# Reading the interface between a nanobody and a RES domain protein

Our starting design is a 121-residue nanobody that sits against a bacterial RES domain-containing protein using all three CDR loops, with CDR3 supplying much of the contact. Every structure and every change in binding discussed here is computed, not measured.

Target sequence: MDITAYRLVPRKHADTAFTGTGARLYGGRWNSPGTAVVYTSESLALCCLEIFVHLPSYKLLQGYVYIKVHFDSALVLEAELPDGWNARPISGSSQAIGNRWVSDGRFPVLKVPSVIIPEGVNYLLNVAHPDVHHIKQEPAADMTFDPRLQKG

Starting nanobody: QVQLVESGGGLVQAGGSLRLSCAASGYTLSDYNMGWFRQAPGKEREGVAAMNSAGSYTLYADSVKGRFTISRDKGKNTVYLQMDSLKPEDTATYYCAASNSEREGFYFTQWGQGTQVTVSS

Folding the sequences together gives this model.
């Protein structure tokens, strides 16, 4: 089965969107610092929500571009959720899951829930995995928003 | 919405020290990765120091390692940059910034107005 996922980044970072540099430097919900992974979402709408909760204004999404990726579902490991996976601040338990997935090296993609919309799905990409070449990227594209989404 | 306000900048002699403060209002700092950036005239803004939302990990630019220390006080909702052994090349406007701790740790999305640091030789 073919899966489509979305990566949303500031326009100036489009060329490095799939290096995993940010997650390697700072960590994320599912990886500690030192692990190069890329975070994507199952839909562009979820990408927007995941980013918007940390933006001072919805209008700042106008400076972002998105990149679609495609991969076979056979490449995907579904995460087993530890206690505290949705903790604030981020706990080591969810980061350990992503760290182990990378070190095991069995699957290039990890499926995890969204903390923002728990019924939603995010996909982590292990950029160092040899099978990452089976993940097809489309060119970056501009976002278009309905003007009624402007809220001050 | 998080508002970030830097303070503590000024003029200092080479070899001296300054401590910058970044007061946050709105939301709790533990929801964000925090960073310090600087921009000298005619140069691009560059990262100086960063701390993850848990406070368990810090990063520094090579040019400031061993001289600068990022820290925070959760009770005061404030992030600090202790700058020791200052050099003229540290002269810049310094910005505090916050990023999404969940996924986009590199993309700092909220910025202060900046505070000027000038290091005289």
């Amino acid at each position: 089965m073919d899966i489509t996922a979305y990566r949303l980044v500031p326009r100036k970072h489009a060329d490095t969107a799939f290096t995993g540099t940010g997650a390697r430097l700072y960590g994320g919900r599912w990886n500690s610092p030192g692990t190069a992974v890329v975070y994507t979402s199952e839909s562009l709408a979820l990408c927007c929500l995941e980013i918007f909760v940390h933006l001072p204004s919805y209008k700042l999404l106008q400076g972002y571009v998105y990149i679609k990726v495609h991969f076979d579902s056979a490449l995907v490991l579904e995460a087993e959720l530890p206690d505290g996976w949705n903790a604030r601040p981020i706990s080591g338990s969810s980061q350990a899951i992503g760290n182990r997935w990378v070190s095991d090296g069995r699957f290039p993609v990890l499926k995890v829930p969204s903390v923002i919309i728990p019924e939603g799905v995010n996909y982590l990409l292990n950029v160092a995995h040899p099978d990452v070449h089976h993940i097809k990227q489309e060119p970056a594209a501009d976002m278009t928003f309905d003007p009624r989404l402007q809220k001050g | 919405q998080v508002q970030l306000v830097e303070s503590g900048g000024g003029l200092v002699q080479a070899g001296g020290s300054l401590r910058l403060s970044c007061a946050a209002s709105g939301y709790t700092l533990s929801d964000y990765n925090m960073g310090w950036f600087r921009q000298a005239p005619g140069k691009e803004r560059e990262g100086v120091a960063a701390m993850n939302s848990a406070g368990s990990y810090t990063l520094y630019a090579d040019s400031v390692k061993g001289r600068f220390t990022i820290s925070r006080d959760k009770g005061k909702n404030t992030v600090y940059l202790q700058m020791d052994s200052l050099k003229p090349e540290d002269t810049a406007t310094y910005y505090c910034a916050a990023s999404n701790s969940e996924r986009e740790g590199f993309y700092f999305t909220q910025w202060g107005q900046g505070t000027q640091v000038t290091v005289s030789s």

Numbering runs sequentially along each chain, without an antibody scheme. In the binder's CDR3, Glu102 and Glu104 form salt bridges with target Arg29 and Arg7 respectively, while Tyr107 lies against target Val9, Pro10 and His13. Binder Ala50, Leu59 and Phe108 gather around target Tyr26, and Asp31 in CDR1 pairs with target Arg88. We compare each design with the parent sequence, meaning the best so far.

## 1. E104V

Is binding diminished in the E104V design? Yes, it is predicted to be. Valine cannot make the salt bridge from binder Glu104 to target Arg7, and in this background nothing seems to repay the loss. The model cannot place the variant reliably, so that remains an inference.

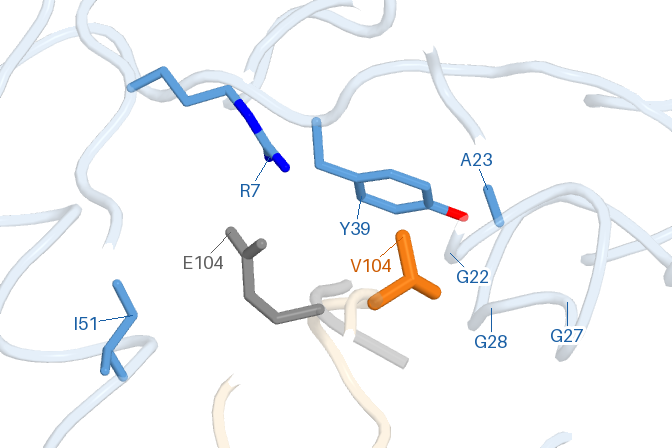
E104V near target Arg7, Gly22 and Ala23, with the old side chain gray, the new one orange and target residues blue. These views use one predicted model apiece and draw its polar contacts as dashes; the text goes by what most predictions agree on, which may be fewer bonds.

## 2. S30D

Does S30D favour binding or disfavour it? Neither, it seems from the prediction. Serine and aspartate at this CDR1 position both rest against target Pro89, and the added charge finds no partner. We keep serine.

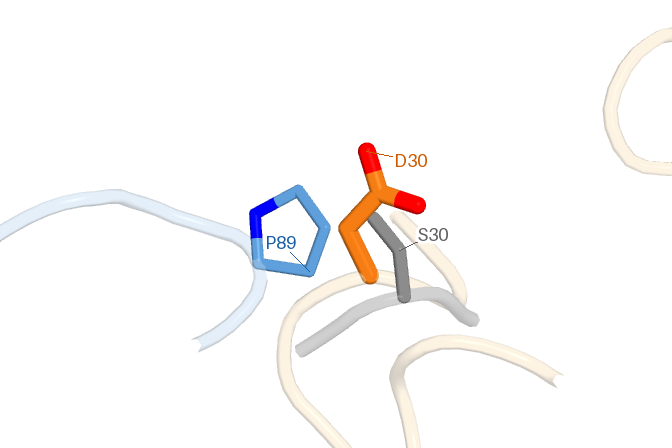
S30D beside target Pro89.

## 3. E104K

Does E104K make the nanobody a weaker binder? Yes, it is predicted to be far weaker. No dependable pose emerges, but replacing the acidic partner of target Arg7 with a positive charge plausibly turns attraction into repulsion.

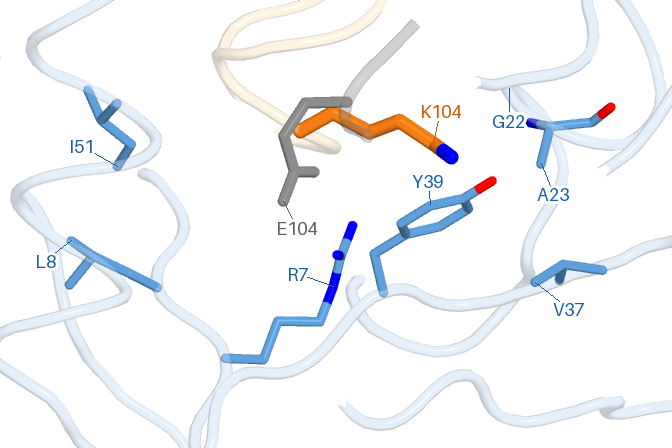
E104K with target Arg7, Tyr39 and Ile51.

## 4. E104Y

Would you judge that E104Y damages binding? It does: predicted binding suffers badly, and the pose is uncertain. Tyrosine gives up the charge pairing with target Arg7, and its ring may be too large for the space.

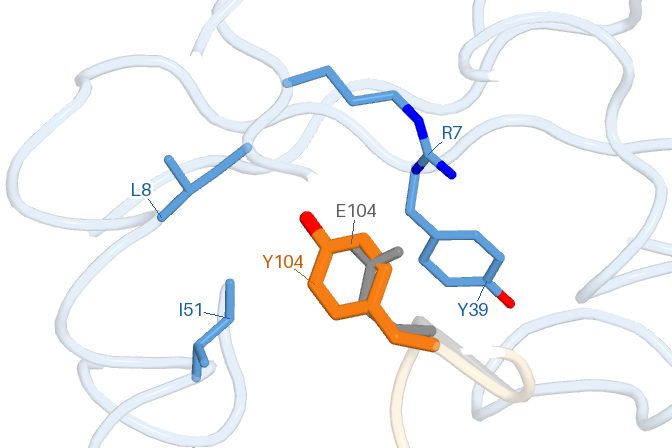
E104Y among target Arg7, Leu8, Tyr39 and Ile51.

## 5. E104L

How would you characterise the impact of E104L on the bound state? The modelled complex is strongly destabilised, with no trustworthy pose. Leucine also forfeits the salt bridge to target Arg7. It fares worse than the smaller valine, which suggests limited room for hydrophobic bulk.

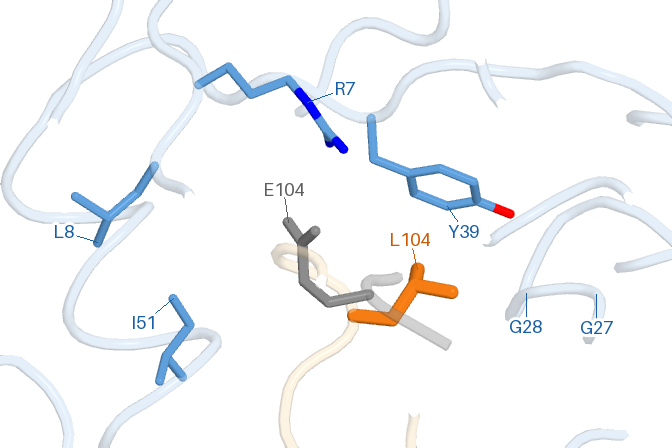
E104L near target Arg7, Gly27, Gly28 and Tyr39.

## 6. S101A+E104V

If S101A+E104V were the only difference from the parent sequence, would binding remain the same? No, it is predicted to increase. Binder Val104 trades the bridge to target Arg7 for packing against Gly22, Ala23 and Gly27, small residues that let a short side chain come close. Binder Ala101, like the serine before it, only grazes target Gly28, Arg29 and Ile90, while binder Arg103 loses its packing with target Tyr39 and Glu50.

Since E104V alone is unfavourable, S101A makes the difference when valine is present. Its faint contacts do not explain why; perhaps removing the hydroxyl lets the loop settle differently. Both mutations enter the parent sequence.

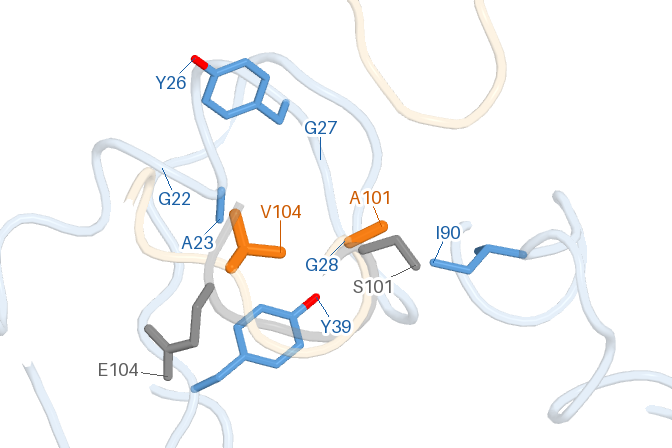
S101A+E104V with target Gly22, Ala23, Gly27, Gly28 and Ile90.

## 7. D31Q+L59I+F106N

Is binding diminished in the D31Q+L59I+F106N design? Yes, computed binding falls. Binder Gln31 only brushes target Arg88, where aspartate makes a salt bridge. Binder Asn106 keeps target Gly22 but loses Thr21, and binder Ile59 retains leucine's contacts with target Leu25 and Tyr26. Either loss could matter, and we cannot separate them.

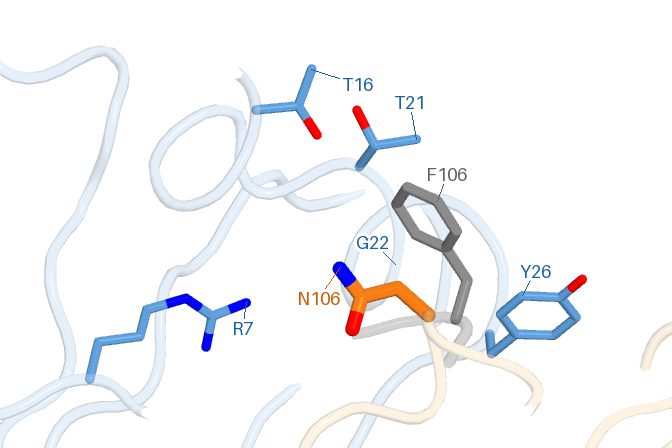
F106N near target Thr21, Gly22 and Tyr26.

## 8. S30T+N52S+Y107H

Does S30T+N52S+Y107H favour binding or disfavour it? It strongly disfavours predicted binding, and the new contacts cannot be read with confidence. In the parent sequence, Ser30 meets target Pro89, Asn52 meets target Tyr26, and Tyr107 covers target Val9, Pro10 and His13. A smaller, more polar histidine may cover that patch poorly, though the other mutations could contribute.

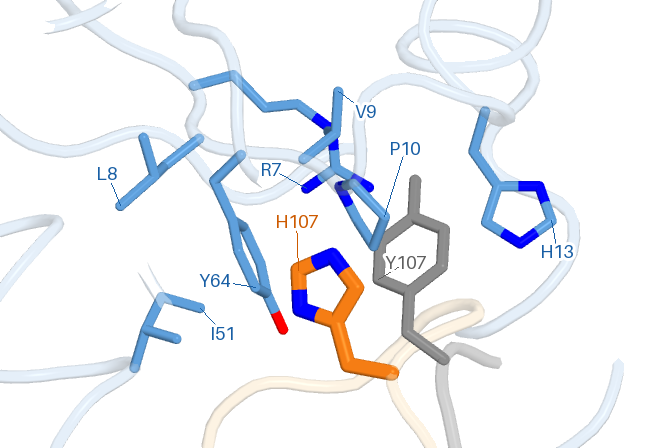
Y107H beside target Val9, Pro10 and His13.

## 9. A101S+G105I+Y107L

Does A101S+G105I+Y107L make a weaker binder? Yes, a much weaker one by prediction, with no settled pose. The design reverses the helpful alanine mutation and removes the aromatic ring from target Val9, Pro10 and His13. It also adds a branched side chain where binder Gly105 skims target Arg7 and Gly22. Any of these might upset CDR3.

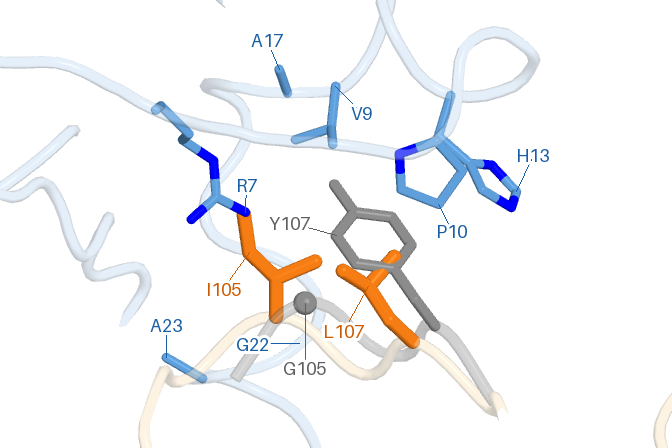
G105I+Y107L laid onto the parent's pose, near target Arg7, Val9, Pro10, His13 and Gly22.

## 10. D31Y+Y57V+Q110N

Would you expect D31Y+Y57V+Q110N to damage binding? It doesn't; predicted binding improves. Binder Tyr31 replaces the salt bridge to target Arg88 with packing on Arg88 and Pro89, both good partners for an aromatic face. Binder Val57 keeps target Pro33 but lets go of Leu25. Binder Asn110 preserves the hydrogen bond to the backbone of target His54 while losing Pro56.

Elsewhere, binder Asn52 gains a hydrogen bond to the backbone of target Tyr26. We cannot credit any single mutation, and all three join the parent sequence.

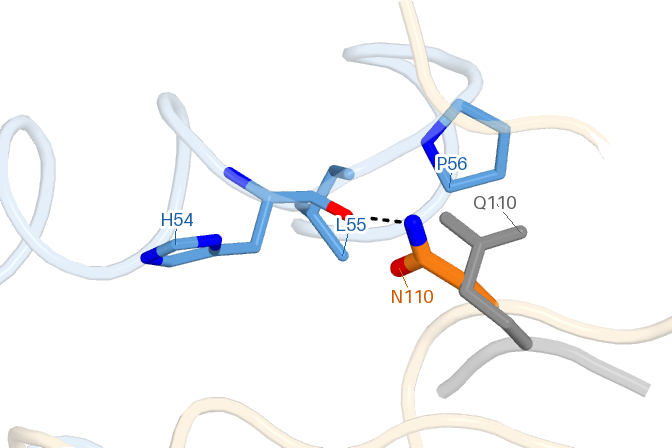
Q110N alongside target His54, Leu55 and Pro56.

## 11. N33H

What does N33H do to the bound state? The computed complex is greatly destabilised. Binder Asn33 leans on target Tyr26, which is already surrounded by binder side chains. Histidine may overcrowd it, although there is no reliable pose to check.

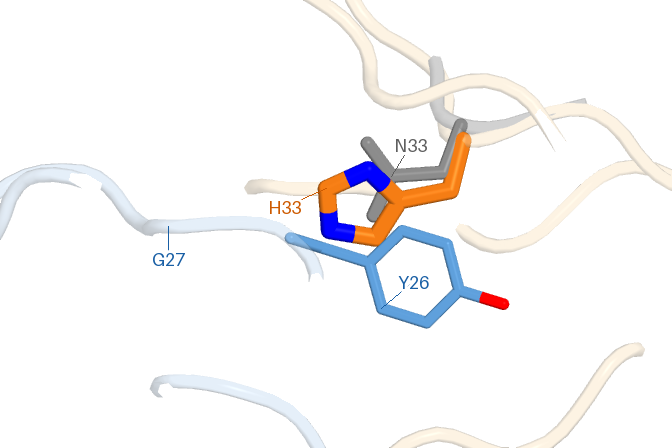
N33H laid onto the parent's pose, beside target Tyr26 and Gly27.

## 12. A101D+F106H

With A101D+F106H as the only difference, would binding stay the same? No, it is expected to drop sharply. Binder Phe106 now lies against target Thr21 and Leu25, whereas histidine scarcely reaches Gly22. Binder Asp101 makes only glancing contact with target His54 and Ile90.

Binder Tyr32 also loses a hydrogen bond to target His54, and binder Glu102 leaves target Ile90 while gaining a salt bridge to Arg88. The interface seems to shift at a cost the new bridge cannot cover, and either mutation could be responsible.

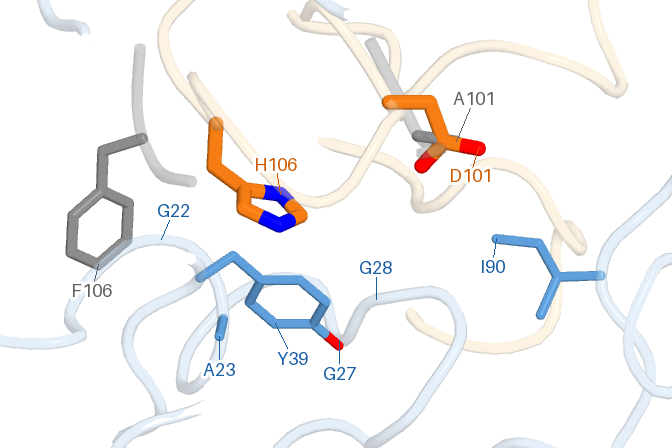
A101D+F106H, with the parent laid onto the new pose, near target Gly22, Gly27, Gly28 and Ile90.

## 13. T109P

Is binding diminished by T109P? Yes, severely, according to the prediction, and the binder's placement becomes uncertain. Binder Thr109 rests on target Leu55. Proline restricts the backbone and removes its amide hydrogen, so it may distort CDR3 as well as that contact.

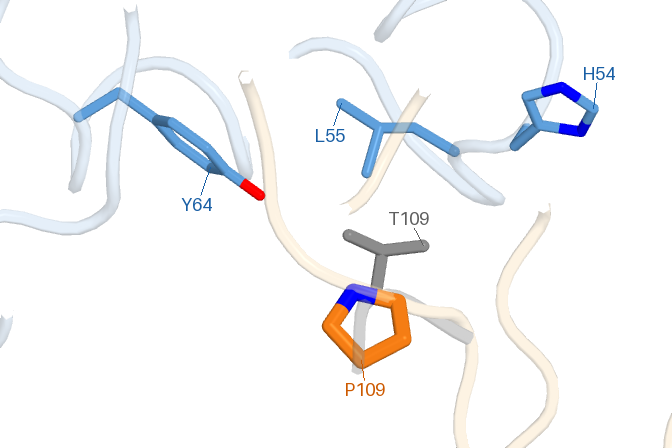
T109P laid onto the parent's pose, near target His54, Leu55 and Tyr64.

## 14. L59F+A101D+F108D

Does L59F+A101D+F108D favour binding or disfavour it? Modelled binding is heavily disfavoured, and no convincing pose remains. Binder Leu59 and Phe108 both touch target Tyr26 in the parent sequence. Enlarging one and charging the other could spoil that packing, but aspartate at binder position 101 is another suspect.

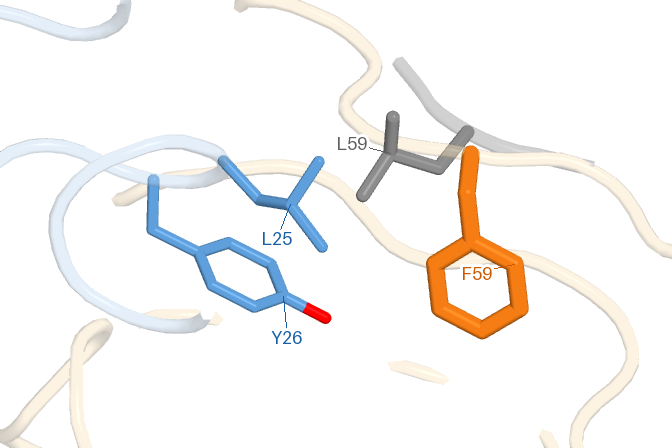
L59F laid onto the parent's pose, beside target Leu25 and Tyr26.

## 15. E102W

Does E102W weaken this binder? Yes, predicted binding is far weaker. Binder Glu102 lies along target Arg29 and Ile90 and forms a salt bridge with the arginine. Tryptophan removes the charge and adds bulk; without a credible pose, we cannot tell which matters more.

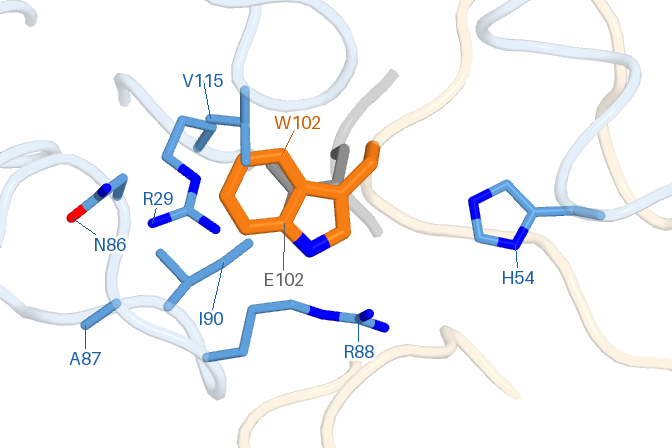
E102W laid onto the parent's pose, among target Arg29, His54, Arg88 and Ile90.

## 16. S53Y

Would you judge that S53Y damages binding? It doesn't; computed binding improves. Binder Ser53 has no consistent contact with the target, whereas tyrosine reaches from CDR2 to pack against target Ile90 and hydrogen-bond to Gln95. The gain probably comes from adding contacts at an unused position, and we keep the mutation.

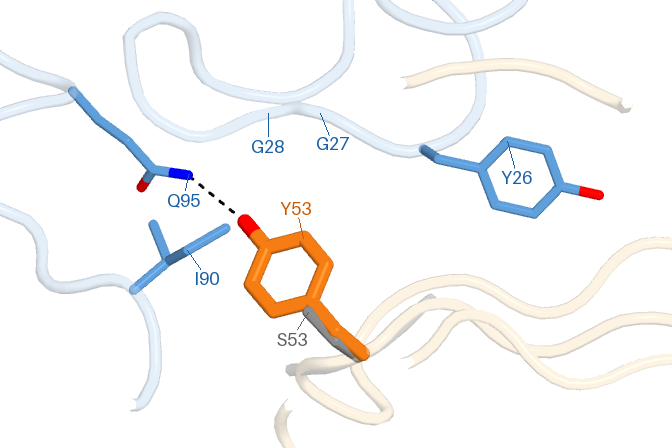
S53Y with target Tyr26, Ile90 and Gln95.

## What this target wants from a binder

The best design overall carries D31Y+S53Y+Y57V+S101A+E104V+Q110N. It is predicted to bind far better than the start, though its modelled interface is only moderately confident.

Final sequence: QVQLVESGGGLVQAGGSLRLSCAASGYTLSYYNMGWFRQAPGKEREGVAAMNYAGSVTLYADSVKGRFTISRDKGKNTVYLQMDSLKPEDTATYYCAASNAERVGFYFTNWGQGTQVTVSS

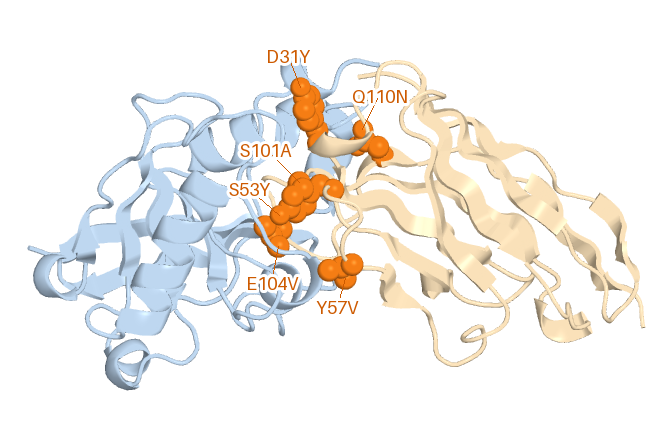
The final complex, with the target pale blue, the binder pale orange and side chains that differ from the start as orange spheres.

The predictions favour a binder that encloses target Tyr26 with Asn33, Ala50, Asn52, Leu59, Phe106 and Phe108. Within CDR3 they favour an acid at 102 facing target Arg29, and compact, nonpolar Ala101 and Val104 together. With serine at 101, glutamate beats every replacement tried at 104. Binder Arg103 pairs with target Glu50, though it is never varied.

Tyrosine suits binder position 53, where it reaches target Ile90 and Gln95. Aromatic rings also appear to suit binder position 31 against target Arg88 and Pro89, and 107 against target Val9, Pro10 and His13. That evidence, like the case for Phe106 and Phe108, comes from combined mutations.

Finally, the predictions favour avoiding large or positive side chains at binder position 104, histidine at 33, tryptophan at 102 and proline at 109. Aspartate at 101 is suspect too, although it is never tried alone.